Mutating an antibody Fv against ribonuclease P protein subunit p14

The starting design was an antibody Fv set against the strands and a neighbouring helix of ribonuclease P protein subunit p14 from Pelobates fuscus.

Target sequence: MREQSNVPEPSSYERVVMKNFSEYHYMKIQLVFQEERIQLNAAQFKLLIVTALKTLHGEVGASFPLDLLKYDEKTLCAILRISSSGLVKLWTALTLLGQYQSRECAVRVIQTSPFLLALAGNSRELDLG

Starting design: VH: EVQLVESGGGLVQPGGSLRLSCAASGFDLNGSYLDWVRQAPGKGLEWVADVMWIRSFKIYNQRFKGRFTLSVDRSKNTLYLQMNSLRAEDTAVYYCARELLGPNYFDYWGQGTLVTVSS VL: DIQMTQSPSSLSASVGDRVTITCKASQDIDIELAWYQQKPGKAPKLLIYSASSLQTGVPSRFSGSGSGTDFTLTISSLQPEDFATYYCQQYDIVPLTFGQGTKVEIK

Here is the predicted structure of the unmutated complex.
Amino acid sequence: MREQSNVPEPSSYERVVMKNFSEYHYMKIQLVFQEERIQLNAAQFKLLIVTALKTLHGEVGASFPLDLLKYDEKTLCAILRISSSGLVKLWTALTLLGQYQSRECAVRVIQTSPFLLALAGNSRELDLG
Amino acid sequence: EVQLVESGGGLVQPGGSLRLSCAASGFDLNGSYLDWVRQAPGKGLEWVADVMWIRSFKIYNQRFKGRFTLSVDRSKNTLYLQMNSLRAEDTAVYYCARELLGPNYFDYWGQGTLVTVSS
Amino acid sequence: DIQMTQSPSSLSASVGDRVTITCKASQDIDIELAWYQQKPGKAPKLLIYSASSLQTGVPSRFSGSGSGTDFTLTISSLQPEDFATYYCQQYDIVPLTFGQGTKVEIK
Repeated sequence: MREQSNVPEPSSYERVVMKNFSEYHYMKIQLVFQEERIQLNAAQFKLLIVTALKTLHGEVGASFPLDLLKYDEKTLCAILRISSSGLVKLWTALTLLGQYQSRECAVRVIQTSPFLLALAGNSRELDLG
Repeated sequence: EVQLVESGGGLVQPGGSLRLSCAASGFDLNGSYLDWVRQAPGKGLEWVADVMWIRSFKIYNQRFKGRFTLSVDRSKNTLYLQMNSLRAEDTAVYYCARELLGPNYFDYWGQGTLVTVSS
Repeated sequence: DIQMTQSPSSLSASVGDRVTITCKASQDIDIELAWYQQKPGKAPKLLIYSASSLQTGVPSRFSGSGSGTDFTLTISSLQPEDFATYYCQQYDIVPLTFGQGTKVEIK
């Protein structure tokens, strides 16, 4: 199955099965404040992220499925899952996120991956079907 | 090509002040953090502070709280490190380094500028 | 803060030897680890990121492995230009921290 379209020759089929294509992407982040400890529970943390998406991208941003898969309240570190089509929008919203409850903050994006950090059990091969 | 050029190092007495500069070129700073990392003679590396360029958001290693301050000049693509109340243990080569948004490791380093704090 | 501990502090080796340097983190940092090479009088140079990914332009004799808390940098066949000090660095959380370094010297 072909999926490349950079070459001028037309493709005779559209169903391309690629091992690296994924429905979801995973993003490891840390929320950082300039001042002392700010406490956020998981619900507050997720709401902050969803609000950033909605603020920047309107209702389109709010429609992307976003899951908070892991969250450490002490370090404000998290693993997020979002649809692959929403990854760039999420990244942009997080980069521009600047305040929580009138306190200046920023999000550091530590890593992104179409796989849950390879530690989600064992390696899995996508079917090339 | 990416360039980071540090300047402003020199000899200063204890209790004195010094301002270091890091002039950046050859890349879009809005996709980057710029960092100061120092190395005392014969010693290892120590992270000092960084700025997330697009937002001018600054984070400091708490070891330097109150003595070191970052500022930026966006028109000159330059990061400054203001060092006050200098001590002998601040003697080091100060490197400017880049980290890209996303991966948070230093993919490019300047050549450093030497600060000597001595009577 | 995450403490990074390297072993050994120094080692002596001959050209052609296989060299292994370890780095241990005080808590789980997943794969958020980089390795740097520094020659005397020069700035550090990135070798490995994400524990095992080779930076562009770095010779394939360098490799990295590990996850969690235990990491290894391997030079499969030491070359004259590889005599340098090597540092690991975690970037899982701020503050960013480095190992104390491992000096590789000519035997």

All structures and outcomes here were computed from predicted interfaces, not measured. Binder residues carry H: for the heavy chain or L: for the light, and unprefixed residues belong to the target. Numbering runs sequentially along each chain, with no antibody scheme.

Much of the starting interface gathered around target Arg108. H:Asp50 and H:Glu99 formed salt bridges with it, H:Asn104 hydrogen-bonded to it, and H:Tyr33 and L:Val94 lay against it. In CDR-H2, H:Phe57 covered a patch spanning Val32 to Gln34 and Glu104 to Ala106, while H:Met52 and H:Arg55 met the helix at Thr95 and Leu96. From the light chain, L:Asp92 paired with Lys28. Each variant was built on, and compared with, the best design so far, called the incumbent.

The variant L:E32N was a better predicted binder than the start and became the incumbent. This CDR-L1 residue rested against Ile110 both as glutamate and as asparagine. A neutral amide may be easier to place beside a hydrophobic side chain than a carboxylate is, but the unchanged contact did not explain the gain.

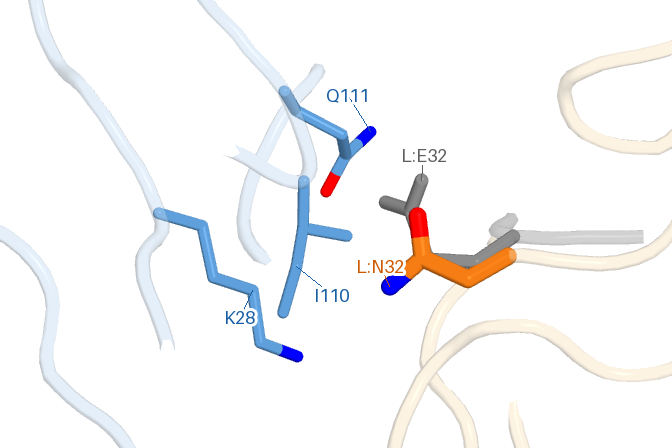
L:E32N with target Lys28, Ile110 and Gln111, showing the old side chain in gray, the new one in orange and target residues in blue. Each close-up shows one of several predicted models, with close polar atoms joined by dashes; the text goes by what most predictions agree on, which may be fewer bonds.

H:G102A, in CDR-H3, ranked about level with the incumbent and was not kept. In the incumbent, the glycine only grazed Trp91 and Val109 to Gln111, whereas alanine settled against Trp91 and Val109. However, H:Asn104 lost its hydrogen bond to the Val109 backbone, L:Asn32 came away from Ile110, and L:Ile93 left Thr75. Closer local packing may have been offset by these losses.

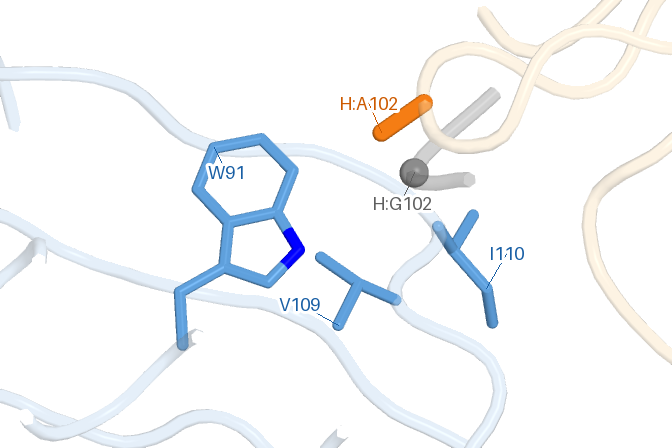
H:G102A with target Trp91, Val109 and Ile110.

The CDR-H2 mutation H:K58Q left the ranking essentially unchanged, so lysine stayed. Both residues hydrogen-bonded to Gln34 through their own backbone, which probably made the contact indifferent to this exchange of side chains.

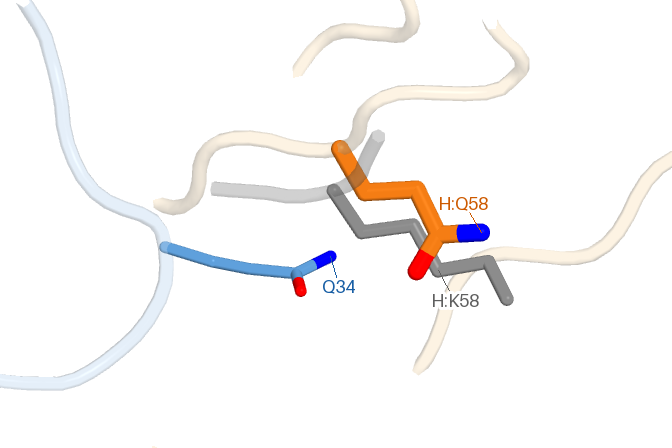
H:K58Q with target Gln34.

H:F57Y gave a poorer predicted binder and was dropped. Tyrosine kept the packing on Gln34 and Glu104 to Ala106, and added hydrogen bonds to Gln34 and to the backbones of Gln34 and Glu104. It lost Val32 and Phe33, though, while H:Met52 parted from Thr95 and L:Asn32 from Ile110. Accommodating the hydroxyl seemed to draw the ring off the hydrophobic part of its patch, at a cost the new hydrogen bonds did not repay.

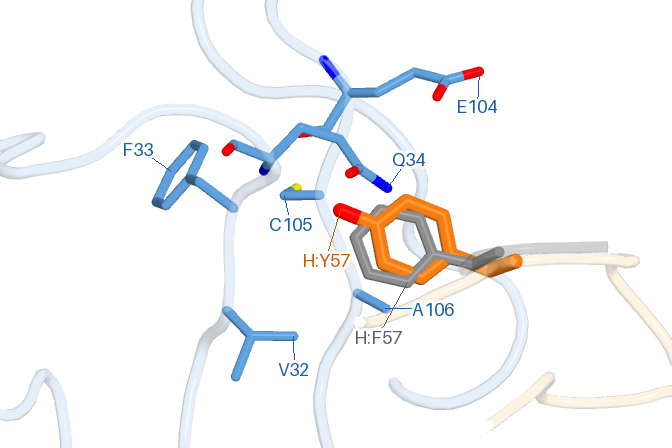
H:F57Y with target Val32, Phe33, Gln34, Glu104, Cys105 and Ala106.

With L:N32H, predicted binding was about the same, and asparagine was retained. Histidine still lay against Ile110, and it also reached Lys28 and hydrogen-bonded to Gln111. The position evidently tolerated another polar, largely neutral residue, but the extra contacts brought no clear benefit.

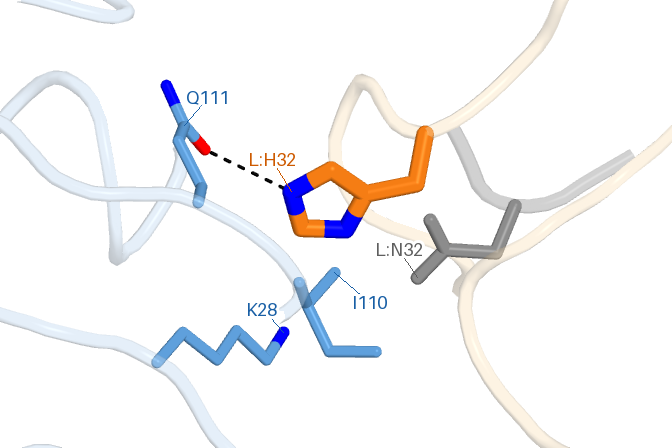
L:N32H with target Lys28, Ile110 and Gln111.

In CDR-H1, H:Y33M ranked lower than the incumbent and was set aside. The tyrosine had lain against Arg108, while methionine found no stable contact with the target, and H:Met52 also lost Thr95. An aromatic ring offers arginine a broad, flat surface, which a flexible methionine probably could not replace.

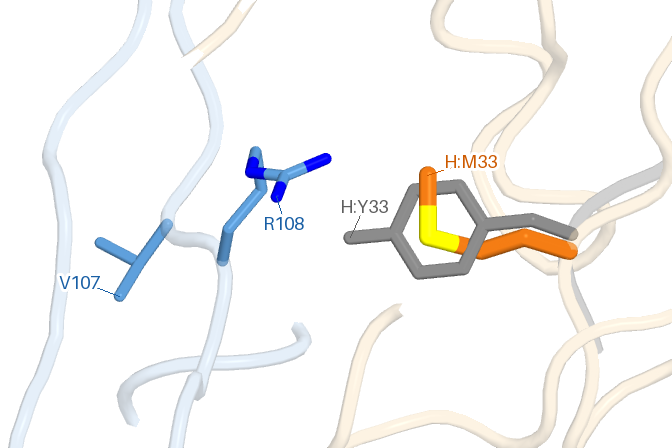
H:Y33M with target Val107 and Arg108.

A variant combining H:D50G, H:G102E and L:D92P was a far poorer predicted binder, and none of its mutations went forward. H:Gly50 gave up the salt bridge to Arg108, and L:Pro92 traded the one to Lys28 for packing on Ile110. L:Val94 lost its backbone hydrogen bond to Gln30, and L:Asn32 lost Ile110. H:Glu102 did gain contacts, fitting against Trp91, Val109, Gln111 and Thr112 and hydrogen-bonding to Thr112. The missing salt bridges were a plausible cause of the drop, although no mutation could be singled out.

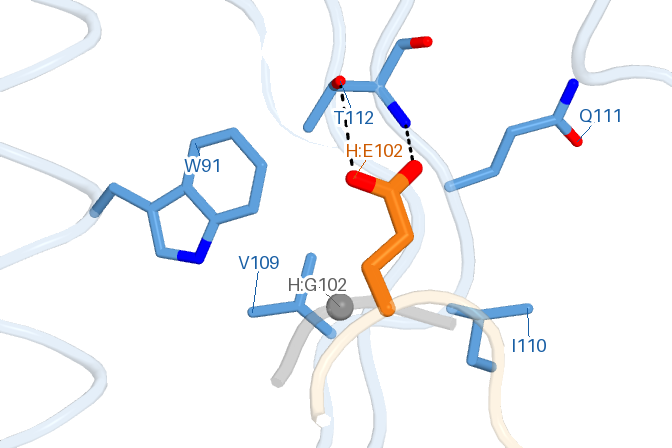
H:G102E with target Trp91, Val109, Ile110, Gln111 and Thr112.

Together, H:G31L, H:P103S and L:N32E ranked much like the incumbent, which stayed in place. Neither H:Gly31 nor H:Leu31 held a steady target contact, and H:Ser103 only brushed Val109 and Ile110, as proline had. The restored L:Glu32 formed a salt bridge with Lys28 instead of lying on Ile110. That pairing might explain why reversing the earlier gain had no evident cost, but the accompanying mutations could also have compensated.

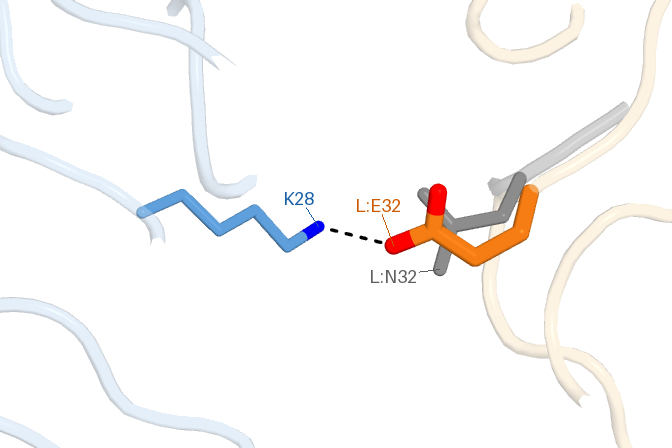
L:N32E with target Lys28, the old binder laid onto the new pose.

H:R55K made the design a poorer predicted binder, and arginine was kept. Both side chains rested on Leu96. Arginine hydrogen-bonded to the backbones of Leu97 and Cys105, whereas lysine bonded to those of Leu96 and Leu97. Since the charge was preserved, the likely difference was the wider guanidinium group, which could bridge separate stretches of the target.

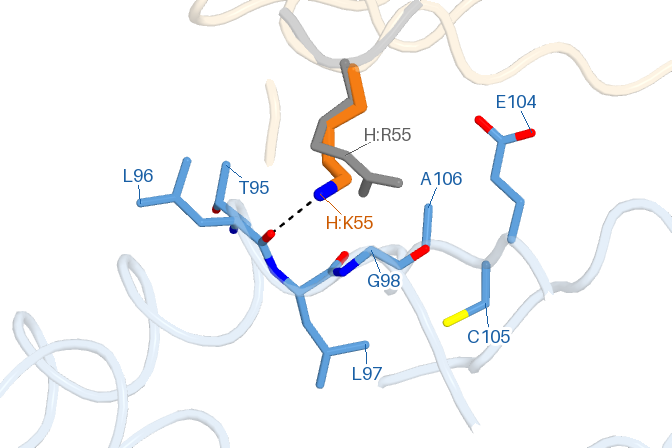
H:R55K with target Thr95 to Gly98 and Glu104 to Ala106.

The CDR-H3 mutation H:E99L ranked higher and joined L:E32N in the incumbent. It removed a salt bridge to Arg108, which leucine scarcely reached, while L:Asp30 gained a hydrogen bond to the Ala120 backbone. With H:Asp50 already paired to Arg108, another carboxylate may have cost more to strip of water than it returned. A small shift in the pose could also have contributed.

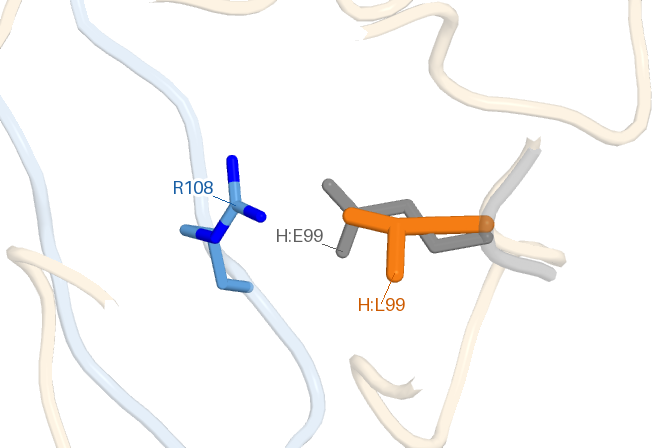
H:E99L with target Arg108.

H:P103W was neither a better nor a poorer predicted binder to any clear degree, and proline remained. Proline had skimmed Val109 and Ile110, and tryptophan merely skimmed Val109. The large ring apparently found no additional target surface to cover.

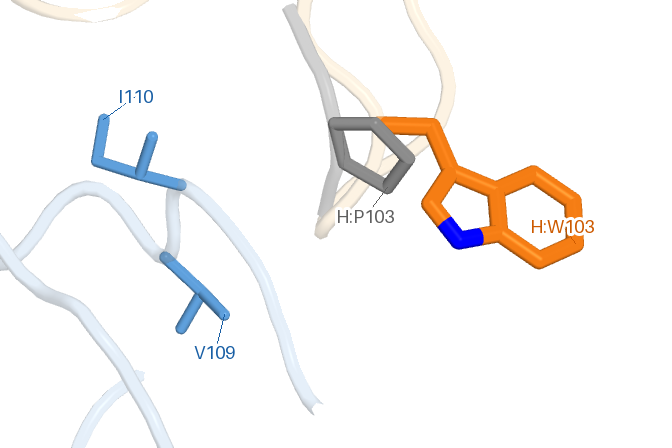
H:P103W with target Val109 and Ile110.

The combination of H:Y33F, H:F57D and L:D30E ranked far lower and was discarded. The complex could not be modelled with confidence, so no new contacts could be read. Previously H:Tyr33 had met Arg108, H:Phe57 had covered the patch around Val32 and Ala106, and L:Asp30 had touched Leu119 and Ala120. A small, charged aspartate on that partly hydrophobic patch was a natural suspect, but its effect was not isolated.

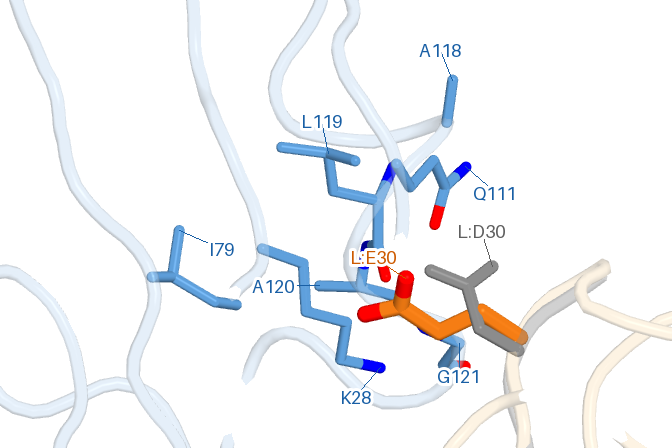
L:D30E with target Lys28, Ile79, Gln111 and Ala118 to Gly121, the variant laid onto the earlier design's pose.

L:I31T, L:D92N and L:I93R together produced a better predicted binder, and all were carried into the incumbent. L:Thr31, like isoleucine, made only glancing contact with Gln111 and Ala118. In CDR-L3, L:Asn92 replaced the salt bridge to Lys28 with a hydrogen bond, and L:Arg93 kept the packing on Thr75 and Cys77 but lost Gln30. Elsewhere, framework residue H:Gln62 gained a hydrogen bond to Glu36, and L:Asp30 let go of Leu119 and Ala120. The interface seemed to have resettled, but these contacts neither explained the gain clearly nor assigned it to one mutation.

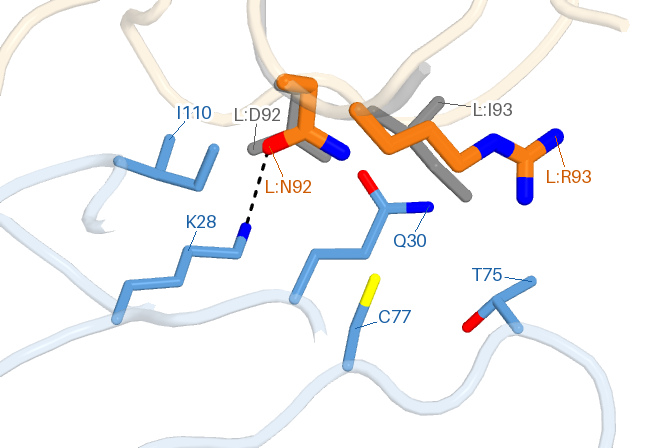
L:I93R and L:D92N with target Lys28, Gln30, Thr75, Cys77 and Ile110.

H:L99W ranked lower, so leucine stayed. Tryptophan engaged Arg108 as faintly as leucine had. H:Asn104 lost its hydrogen bond to Arg108 and gained one to the Ile110 backbone, H:Ile59 picked up Val32, and L:Asn32 lost a hydrogen bond it had by then formed to Gln111. The added bulk probably disturbed neighbouring contacts without supplying a useful one of its own.

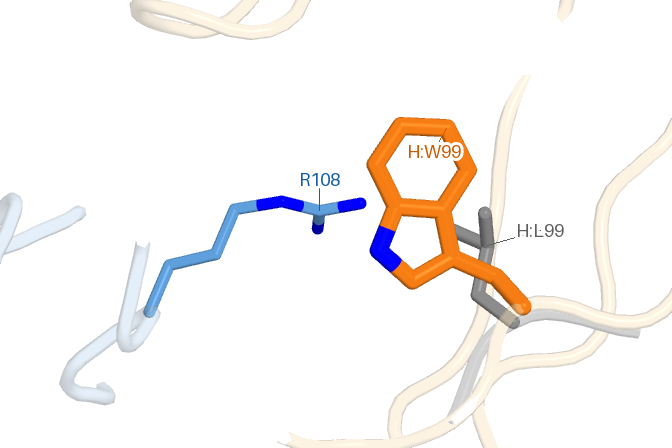
H:L99W with target Arg108.

The best design overall carried H:E99L, L:I31T, L:E32N, L:D92N and L:I93R. It was a far better predicted binder than the start, and its interface was modelled with confidence.

Final design: VH: EVQLVESGGGLVQPGGSLRLSCAASGFDLNGSYLDWVRQAPGKGLEWVADVMWIRSFKIYNQRFKGRFTLSVDRSKNTLYLQMNSLRAEDTAVYYCARLLLGPNYFDYWGQGTLVTVSS VL: DIQMTQSPSSLSASVGDRVTITCKASQDIDTNLAWYQQKPGKAPKLLIYSASSLQTGVPSRFSGSGSGTDFTLTISSLQPEDFATYYCQQYNRVPLTFGQGTKVEIK

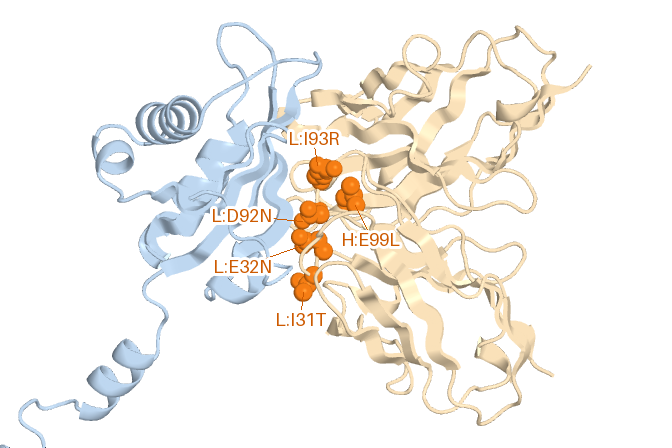
The whole final complex, with the target in pale blue, the binder in pale orange and side chains that differ from the start as orange spheres.

Against this target, the predictions favored surrounding Arg108 with an aromatic ring at H:Tyr33, a carboxylate at H:Asp50 and a hydrogen-bonding amide at H:Asn104, though of these only the tyrosine was tested alone. At H:99, leucine was preferred to both another acid and a bulky tryptophan. In CDR-H2 they favored phenylalanine at H:57, covering the patch around Val32 and Ala106, and arginine at H:55, linking the Leu97 and Cys105 backbones. Even the conservative replacements tyrosine and lysine ranked lower.

In the light chain, the predictions favored a neutral polar residue at L:32, near Ile110 and Gln111. They also favored L:Thr31, L:Asn92 and L:Arg93 as a set, with Lys28 held by a hydrogen bond from L:Asn92 and a salt bridge from L:Asp30. Alanine at H:102 and tryptophan at H:103 offered no clear gain. The changes to avoid, by these predictions, were those that gave up aromatic packing, broke the backbone bridge made by H:Arg55, or removed the partners of Arg108 and Lys28 together, even when new hydrogen bonds appeared in exchange.